Q: The target is a bacterial HPr-rel-A system PqqD family protein.

Target sequence: METPQKLRDLAISESGFLFDPHTGATFTTNSVGMAILEGLREGISKQELVDRLHERFDVRGDDVVRDLGDFVHLLQRNDLVPHDFDLV

Starting antibody Fv, numbered sequentially along each chain: VH: QVQLVQSGAEVKKPGASVKVSCKASGYTFTNYPINWVRQATGQGLEWMGGMFPDDGKTGYAQKFQGRVTMTTNTAISTAYMELSSLRSEDTAVYYCVRFGGDDSKLLSPVLLDPWGQGTLVTVSS VL: QSVLTQPPSASGTPGQRVTISCSGSSSDIGKFSVSWYQQLPGTAPKLLIYSNNKRPSGVPDRFSGSKSGTSASLAIGGLQSEDEADYYCAAINFFLGEWVVFGGGTRLTVL

Folding the sequences together gives this model.
């Protein structure tokens, strides 16, 4: 999976602040969102990301899949990935 | 509803210190930094600093470095700003303001919202 | 010590369109998104525009924002007497030691 350029260019603080240098937009996220972004920037598979989140954050597998879908939707709506981006 | 409620007005003499409190409600206090902004009478807004309640990290404006201390008590969702060695030019309204977004989203645009109601600090001899 | 530059005053009559400029540099507005705040007399500032041009819930669509290069603009269409207030732009610079840079403010008078 090739990581979108916008995600690679995203500046990320330790405290969960995100800066998109292409638009100047600033966002907040939490520890789960940080872990998702980390996996997306590494280009790991959807299943590997699900497994990582399940291990790291005492969460149920079906909750993880929903959170990933929601996060990808938020990335699309905020122009941080192409609107046809899909996590496979 | 997200609210920030500040402590009441203070009158201080030059050389004293003041500590203003800011109690948060309606959101997870440790998820978002609190900023402090002041406004002298007839003047603009001036950022003083901010603090992350979860780990205590601070950022202070250079003008206030050495005179300002920002702390929190997470058990009661309250932020504090202490300004020492007060001078007459420190007479201002002091605001706390949340540096955050929507707690229900994994990703949220950063907002300076909401603002506390303000605390007037008057420094006079 | 960065301060964004705004005109100190602006005016208009009811129904007109008014714009308020905000000028900065490549290290603030040129790099970071802009927000706008309305401060009615005797009250705390209230968020009006974020992310250059987005309105929070409850802000009328006659308020709009834009950004180009190192400048930003707030437009108020259909001016009303309750729009008489001070208006501030800000840039959020979380990379630097000062997280927020405010403009000097513009006092809008509705004639």
């Amino acid at each position: 999976m090739e990581t979108p350029q916008k995600l690679r260019d995203l500046a990320i603080s330790e405290s969960g602040f995100l800066f998109d240098p292409h638009t100047g937009a600033t966002f907040t996220t939490n520890s789960v969102g940080m872990a998702i972004l980390e996996g997306l920037r590494e280009g790991i598979s959807k299943q590997e990301l699900v497994d990582r989140l399940h291990e790291r954050f005492d969460v149920r597998g079906d909750d993880v899949v929903r959170d990933l879908g929601d996060f990808v939707h938020l990335l699309q709506r905020n122009d941080l990935v192409p609107h046809d981006f899909d996590l496979v | 509803q997200v609210q920030l409620v500040q402590s009441g007005a203070e009158v201080k003499k030059p050389g004293a210190s003041v500590k203003v409190s800011c109690k948060a409600s309606g959101y997870t206090f440790t998820n978002y930094p609190i900023n402090w902004v002041r406004q002298a009478t007839g003047q603009g807004l001036e950022w003083m600093g901010g603090m992350f309640p979860d780990d205590g990290k601070t950022g202070y404006a250079q003008k206030f470095q050495g005179r300002v201390t920002m702390t929190t008590n997470t058990a009661i969702s309250t932020a504090y700003m202490e300004l020492s060695s007060l001078r007459s030019e420190d007479t201002a309204v002091y605001y706390c303001v949340r540096f955050g977004g929507d707690d229900s989203k994994l990703l949220s645009p950063v907002l300076l919202d909401p603002w506390g109601q303000g605390t007037l600090v008057t420094v006079s001899s | 010590q960065s301060v964004l530059t705004q005109p100190p005053s602006a005016s208009g009559t009811p129904g007109q369109r008014v714009t308020i400029s905000c000028s900065g540099s490549s290290s603030d507005i040129g790099k970071f998104s802009v927000s706008w705040y309305q401060q009615l007399p005797g009250t705390a500032p209230k968020l009006l525009i974020y992310s250059n041009n987005k309105r929070p819930s409850g802000v009328p669509d006659r308020f709009s924002g834009s950004k180009s290069g190192t400048s930003a603009s707030l437009a108020i269409g259909g001016l009303q007497s309750e729009d008489e207030a001070d208006y501030y732009c800000a840039a959020i610079n979380f990379f630097l030691g000062e997280w927020v840079v405010f403009g000097g403010g513009t006092r809008l008078t509705v004639l």

A: Every structure and binding outcome here is computed, not measured.

Q: What does the first mutation, VH S108→I, do?

A: The serine shares a backbone hydrogen bond with target T28. Predicted binding is essentially unchanged, so the start remains the running best. Isoleucine keeps that bond, probably because it needs only main-chain atoms.

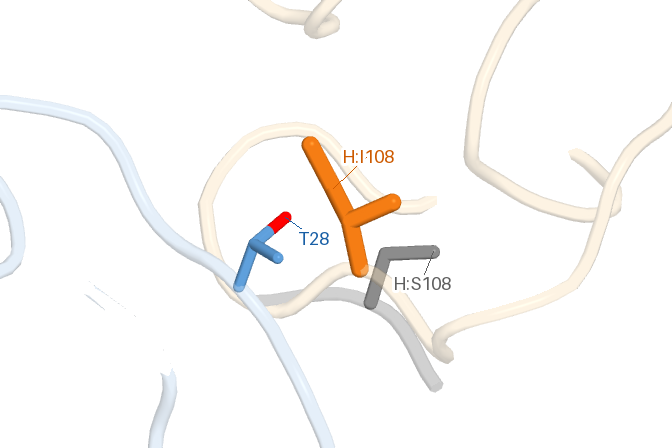
VH S108→I beside target T28, with the old side chain gray, the new one orange and target residues blue. Each close-up shows one of several predicted models, with close polar atoms joined by dashes; only those that persist from model to model count as bonds in the text.

Q: And VH V110→I?

A: Valine touches target F17, T26 and F27 and pairs with T26's backbone. The predicted effect is negative. Isoleucine keeps these contacts and adds target T28, so its extra bulk may crowd the site.

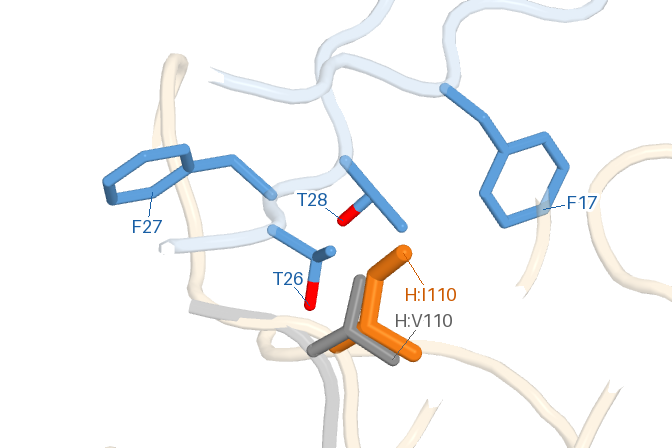
VH V110→I with target F17, T26, F27 and T28.

Q: What about VH L107→R?

A: Leucine sits among target F27, F71, L74, L75 and N78. This mutation is predicted to weaken binding greatly. No reliable pose emerges, but burying a charge in this largely hydrophobic pocket is a plausible cause.

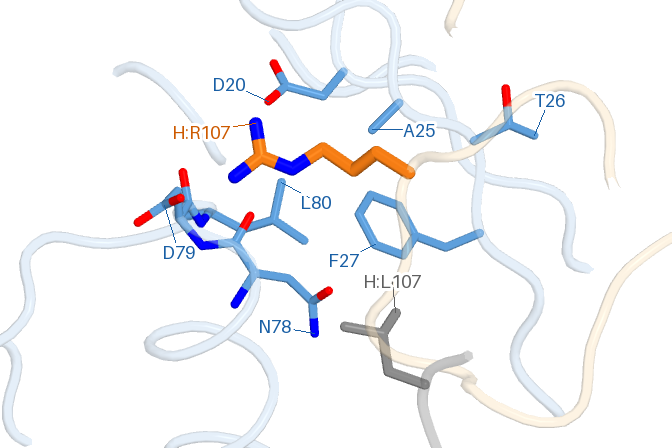
VH L107→R, overlaid on the earlier pose, near target F27, N78 and D79.

Q: How does VH L106→Y / VL I92→T fare?

A: The leucine contacts target V32, D67 and F71, and its backbone bonds to T29. The isoleucine only grazes target T26. The modelled interaction gets stronger, making this the running best. Tyrosine retains leucine's contacts, reaches target N30 and G33, and hydrogen bonds to D67, while threonine still just brushes T26. A ring tipped with a hydroxyl seems suited to this partly nonpolar, partly acidic site, though this step cannot separate the mutations.

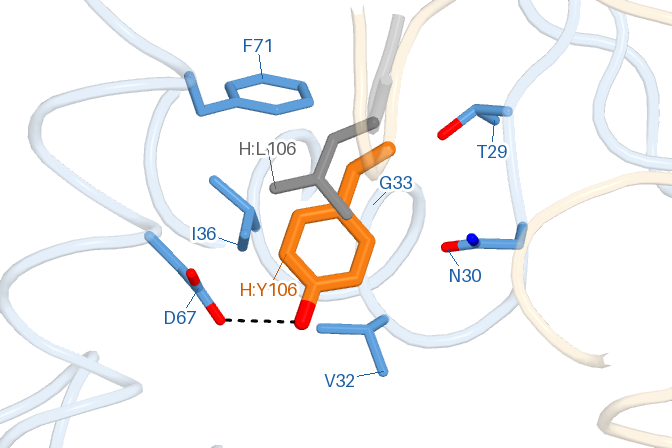
VH L106→Y with target N30, V32, G33, D67 and F71.

Q: What happens with VH N31→D?

A: In the running best, the asparagine's backbone bonds to target N30. The predicted effect is neutral, and asparagine stays. Aspartate hardly reaches N30, and VH K105 also loses its bond there, suggesting that these bonds contribute little.

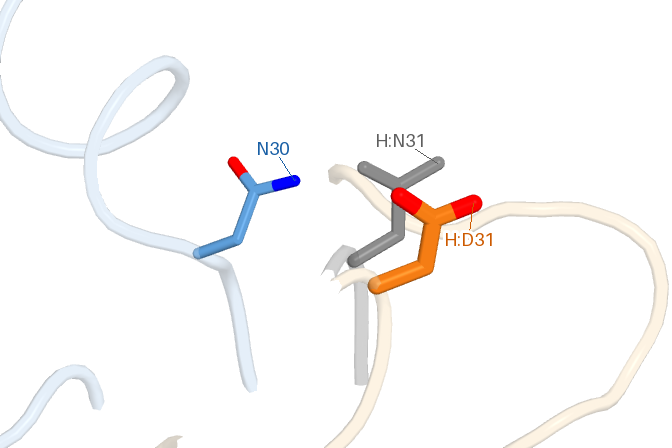
VH N31→D beside target N30.

Q: And VH Y106→W?

A: Tyrosine lies against target N30, V32, G33, D67 and F71, hydrogen bonding to D67 and, through its backbone, T29. The swap is expected to hurt. Tryptophan reaches target I36 but loses the N30 contact and D67 bond, so a larger ring apparently cannot replace the hydroxyl.

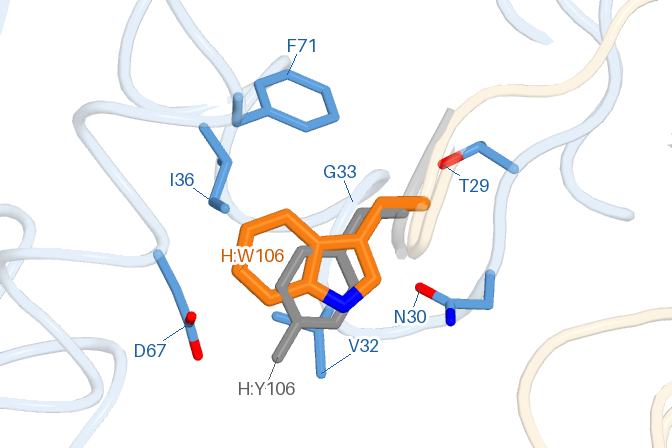
VH Y106→W with target N30, I36, D67 and F71.

Q: What does VH L107→I do?

A: Leucine now touches target L18, F27 and L74. Isoleucine is predicted to strengthen binding and joins the running best. It holds those contacts and adds target F71, perhaps because branching nearer the backbone fits this hydrophobic pocket better.

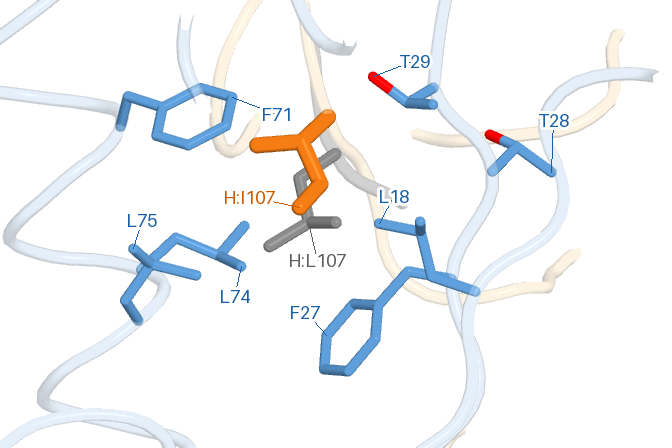
VH L107→I among target L18, F27, F71 and L74.

Q: What about VL G97→N?

A: This CDR-L3 glycine has no consistent contact with the target. The predicted effect is positive, and the mutation is carried forward. Asparagine only skims target S15 and F17, but VL F32, T92 and F94 gain contacts with target T26, F17 and A11, respectively. Although some contacts elsewhere disappear, replacing flexible glycine may settle the loop against the target.

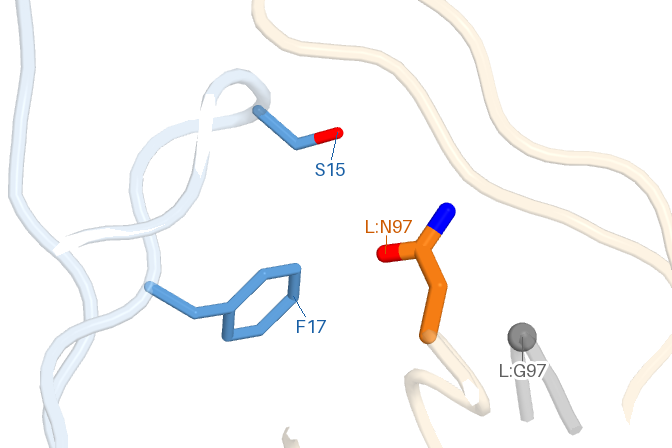
VL G97→N near target S15 and F17.

Q: How does VH P109→L turn out?

A: Proline rests on target F27. The modelled interaction gets weaker. Leucine still touches F27, but amid other shifts VL F32 leaves target T26 and VL K54 loses its bond to target N78. Proline's rigidity may help shape CDR-H3.

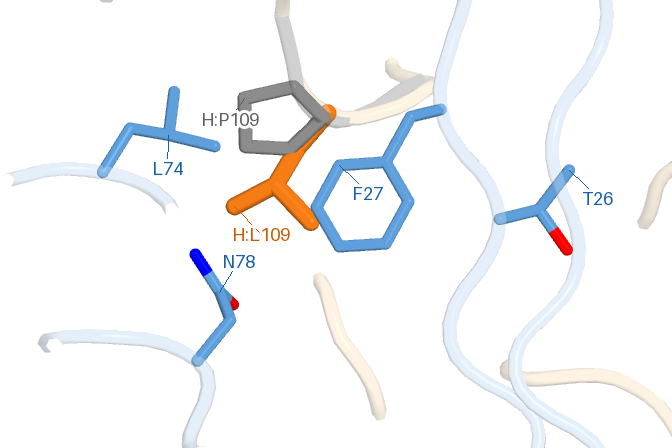
VH P109→L with target T26, F27, L74 and N78.

Q: And VH K57→R / VH P109→L?

A: Lysine bonds to the backbone of target E14, while proline meets F27. Together these mutations are expected to hurt. Arginine bonds to target S15's backbone instead, and leucine stays on F27. The same VL contacts vanish as with leucine alone, so arginine apparently fails to make up for losing proline.

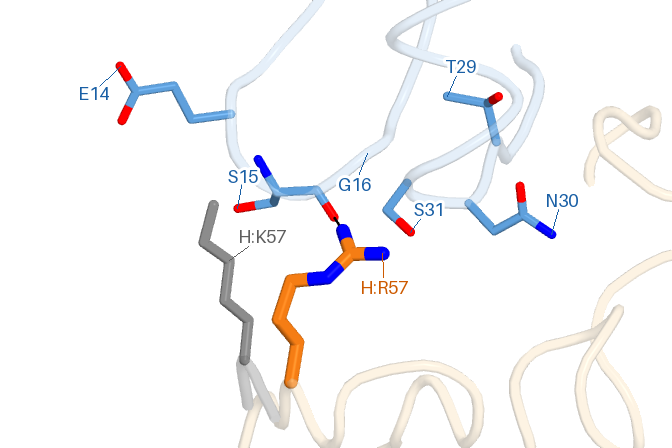
VH K57→R near target E14 and S15.

Q: What comes of VL S33→A?

A: Serine pairs backbone to backbone with target G24. Predicted binding stays about level, so the running best is unchanged. Alanine makes the same bond, suggesting that the hydroxyl is dispensable.

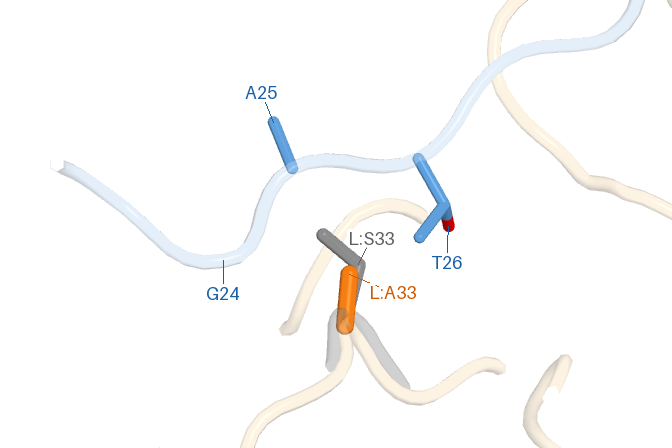
VL S33→A beside target G24, A25 and T26.

Q: What about VH G101→Y / VL W99→L?

A: The glycine makes no lasting target contact, and the tryptophan leans on target F17. The predicted effect is strongly negative. Tyrosine finds no steady partner and leucine still touches F17, while VH N31, VH F52 and VL F32 lose contacts. Losing either glycine's flexibility or tryptophan's bulk could disturb the loops.

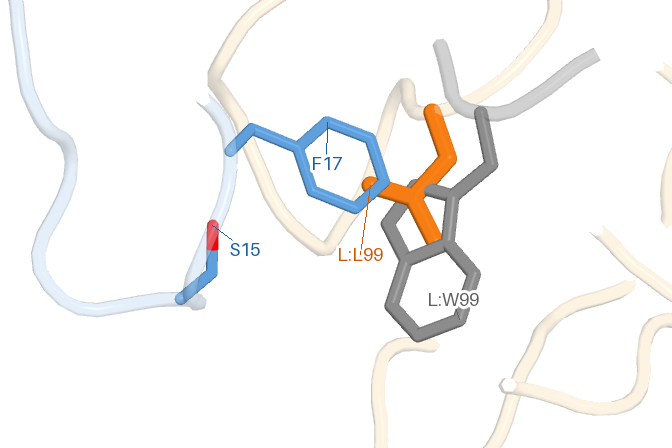
VL W99→L near target S15 and F17.

Q: What does VH D54→H change?

A: Aspartate hydrogen bonds to both the backbone and side chain of target S31. Histidine is predicted to weaken binding. It trades those bonds for packing against target N30 and S31 and a bond to S15's backbone, while some CDR-L3 contacts lapse. A compact carboxylate probably suits S31's hydrogen bond donors better.

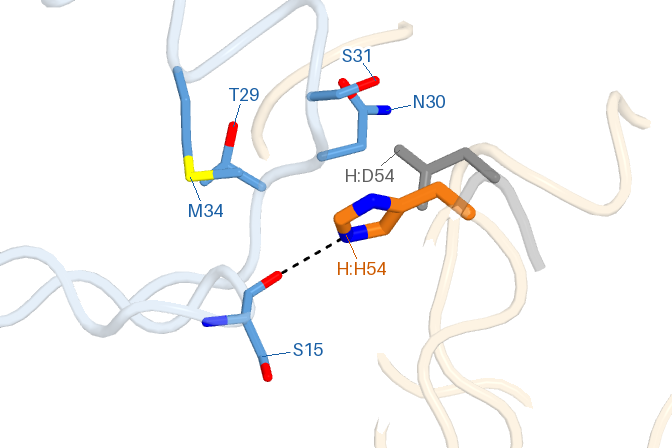
VH D54→H with target S15, N30 and S31.

Q: And VL W99→A?

A: Tryptophan's contact is again target F17. The modelled interaction gets far weaker. Alanine remains against F17, but VL T92 loses that residue, and VL F95 leaves target F19 as VL K31 meets it. The large ring probably supports the surrounding loop, which would also fit the earlier result involving leucine.

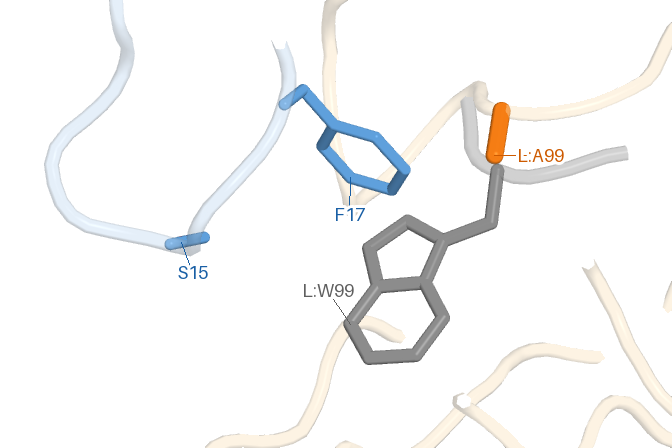
VL W99→A near target S15 and F17.

Q: How does VH G101→Y / VL S33→A do?

A: Glycine lacks a stable target partner, and serine has its backbone bond to target G24. This pair is expected to hurt. Tyrosine again makes no steady contact, and alanine now merely grazes target G24 and T26. Since alanine alone is neutral, tyrosine is the likelier cause, perhaps by distorting CDR-H3.

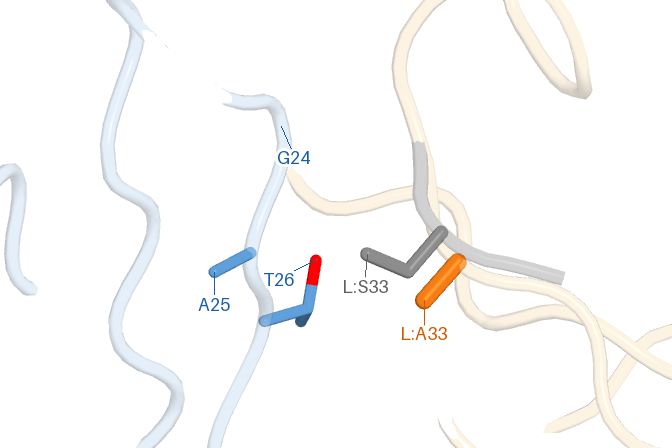
VL S33→A in the paired variant, beside target G24, A25 and T26.

Q: What about VH Y106→M?

A: Tyrosine now contacts target N30, V32, I36, D67 and F71, with its bonds to T29 and D67 intact. Methionine is predicted to weaken binding sharply. It keeps the backbone bond but loses I36 and D67, and neighbouring VH K105 loses its salt bridge to D67. As with tryptophan, the missing hydroxyl probably matters, and here the ring is gone too.

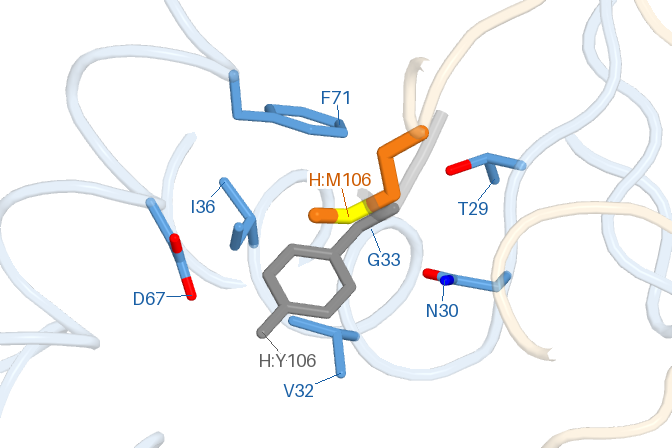
VH Y106→M with target V32, I36, D67 and F71.

Q: Which design is best overall?

A: The one carrying VH L106→Y / VH L107→I / VL I92→T / VL G97→N. Its predicted binding is far stronger than the start's, and its interface is modelled with confidence.

Final sequence: VH: QVQLVQSGAEVKKPGASVKVSCKASGYTFTNYPINWVRQATGQGLEWMGGMFPDDGKTGYAQKFQGRVTMTTNTAISTAYMELSSLRSEDTAVYYCVRFGGDDSKYISPVLLDPWGQGTLVTVSS VL: QSVLTQPPSASGTPGQRVTISCSGSSSDIGKFSVSWYQQLPGTAPKLLIYSNNKRPSGVPDRFSGSKSGTSASLAIGGLQSEDEADYYCAATNFFLNEWVVFGGGTRLTVL

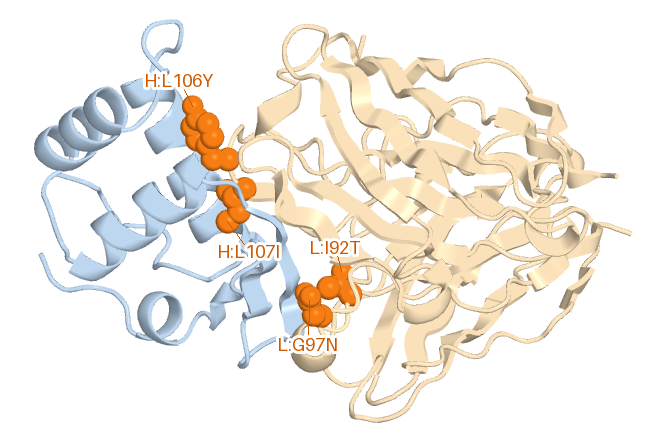
The whole final complex, with the target pale blue, the binder pale orange and mutated side chains as orange spheres.

Q: What does this target want from a binder?

A: The predictions favor a CDR-H3 that pairs with the target strand at T26 and T28 through the backbones of VH V110 and S108. They prefer tyrosine at VH 106, bonding to target D67, and isoleucine at VH 107, in the pocket of target L18, F27, F71 and L74.

Around target F17 and F19, they favor aromatic packing, notably from VL W99, with asparagine nearby at VL 97. Aspartate is preferred at VH 54, facing target S31.

They argue against arginine at VH 107, extra bulk at VH 110, shrinking VL W99, and replacing VH Y106, VH P109 or, probably, VH G101. VH 31, VH 108 and VL 33, which bond through their backbones, tolerate the single mutations tried without a predicted gain.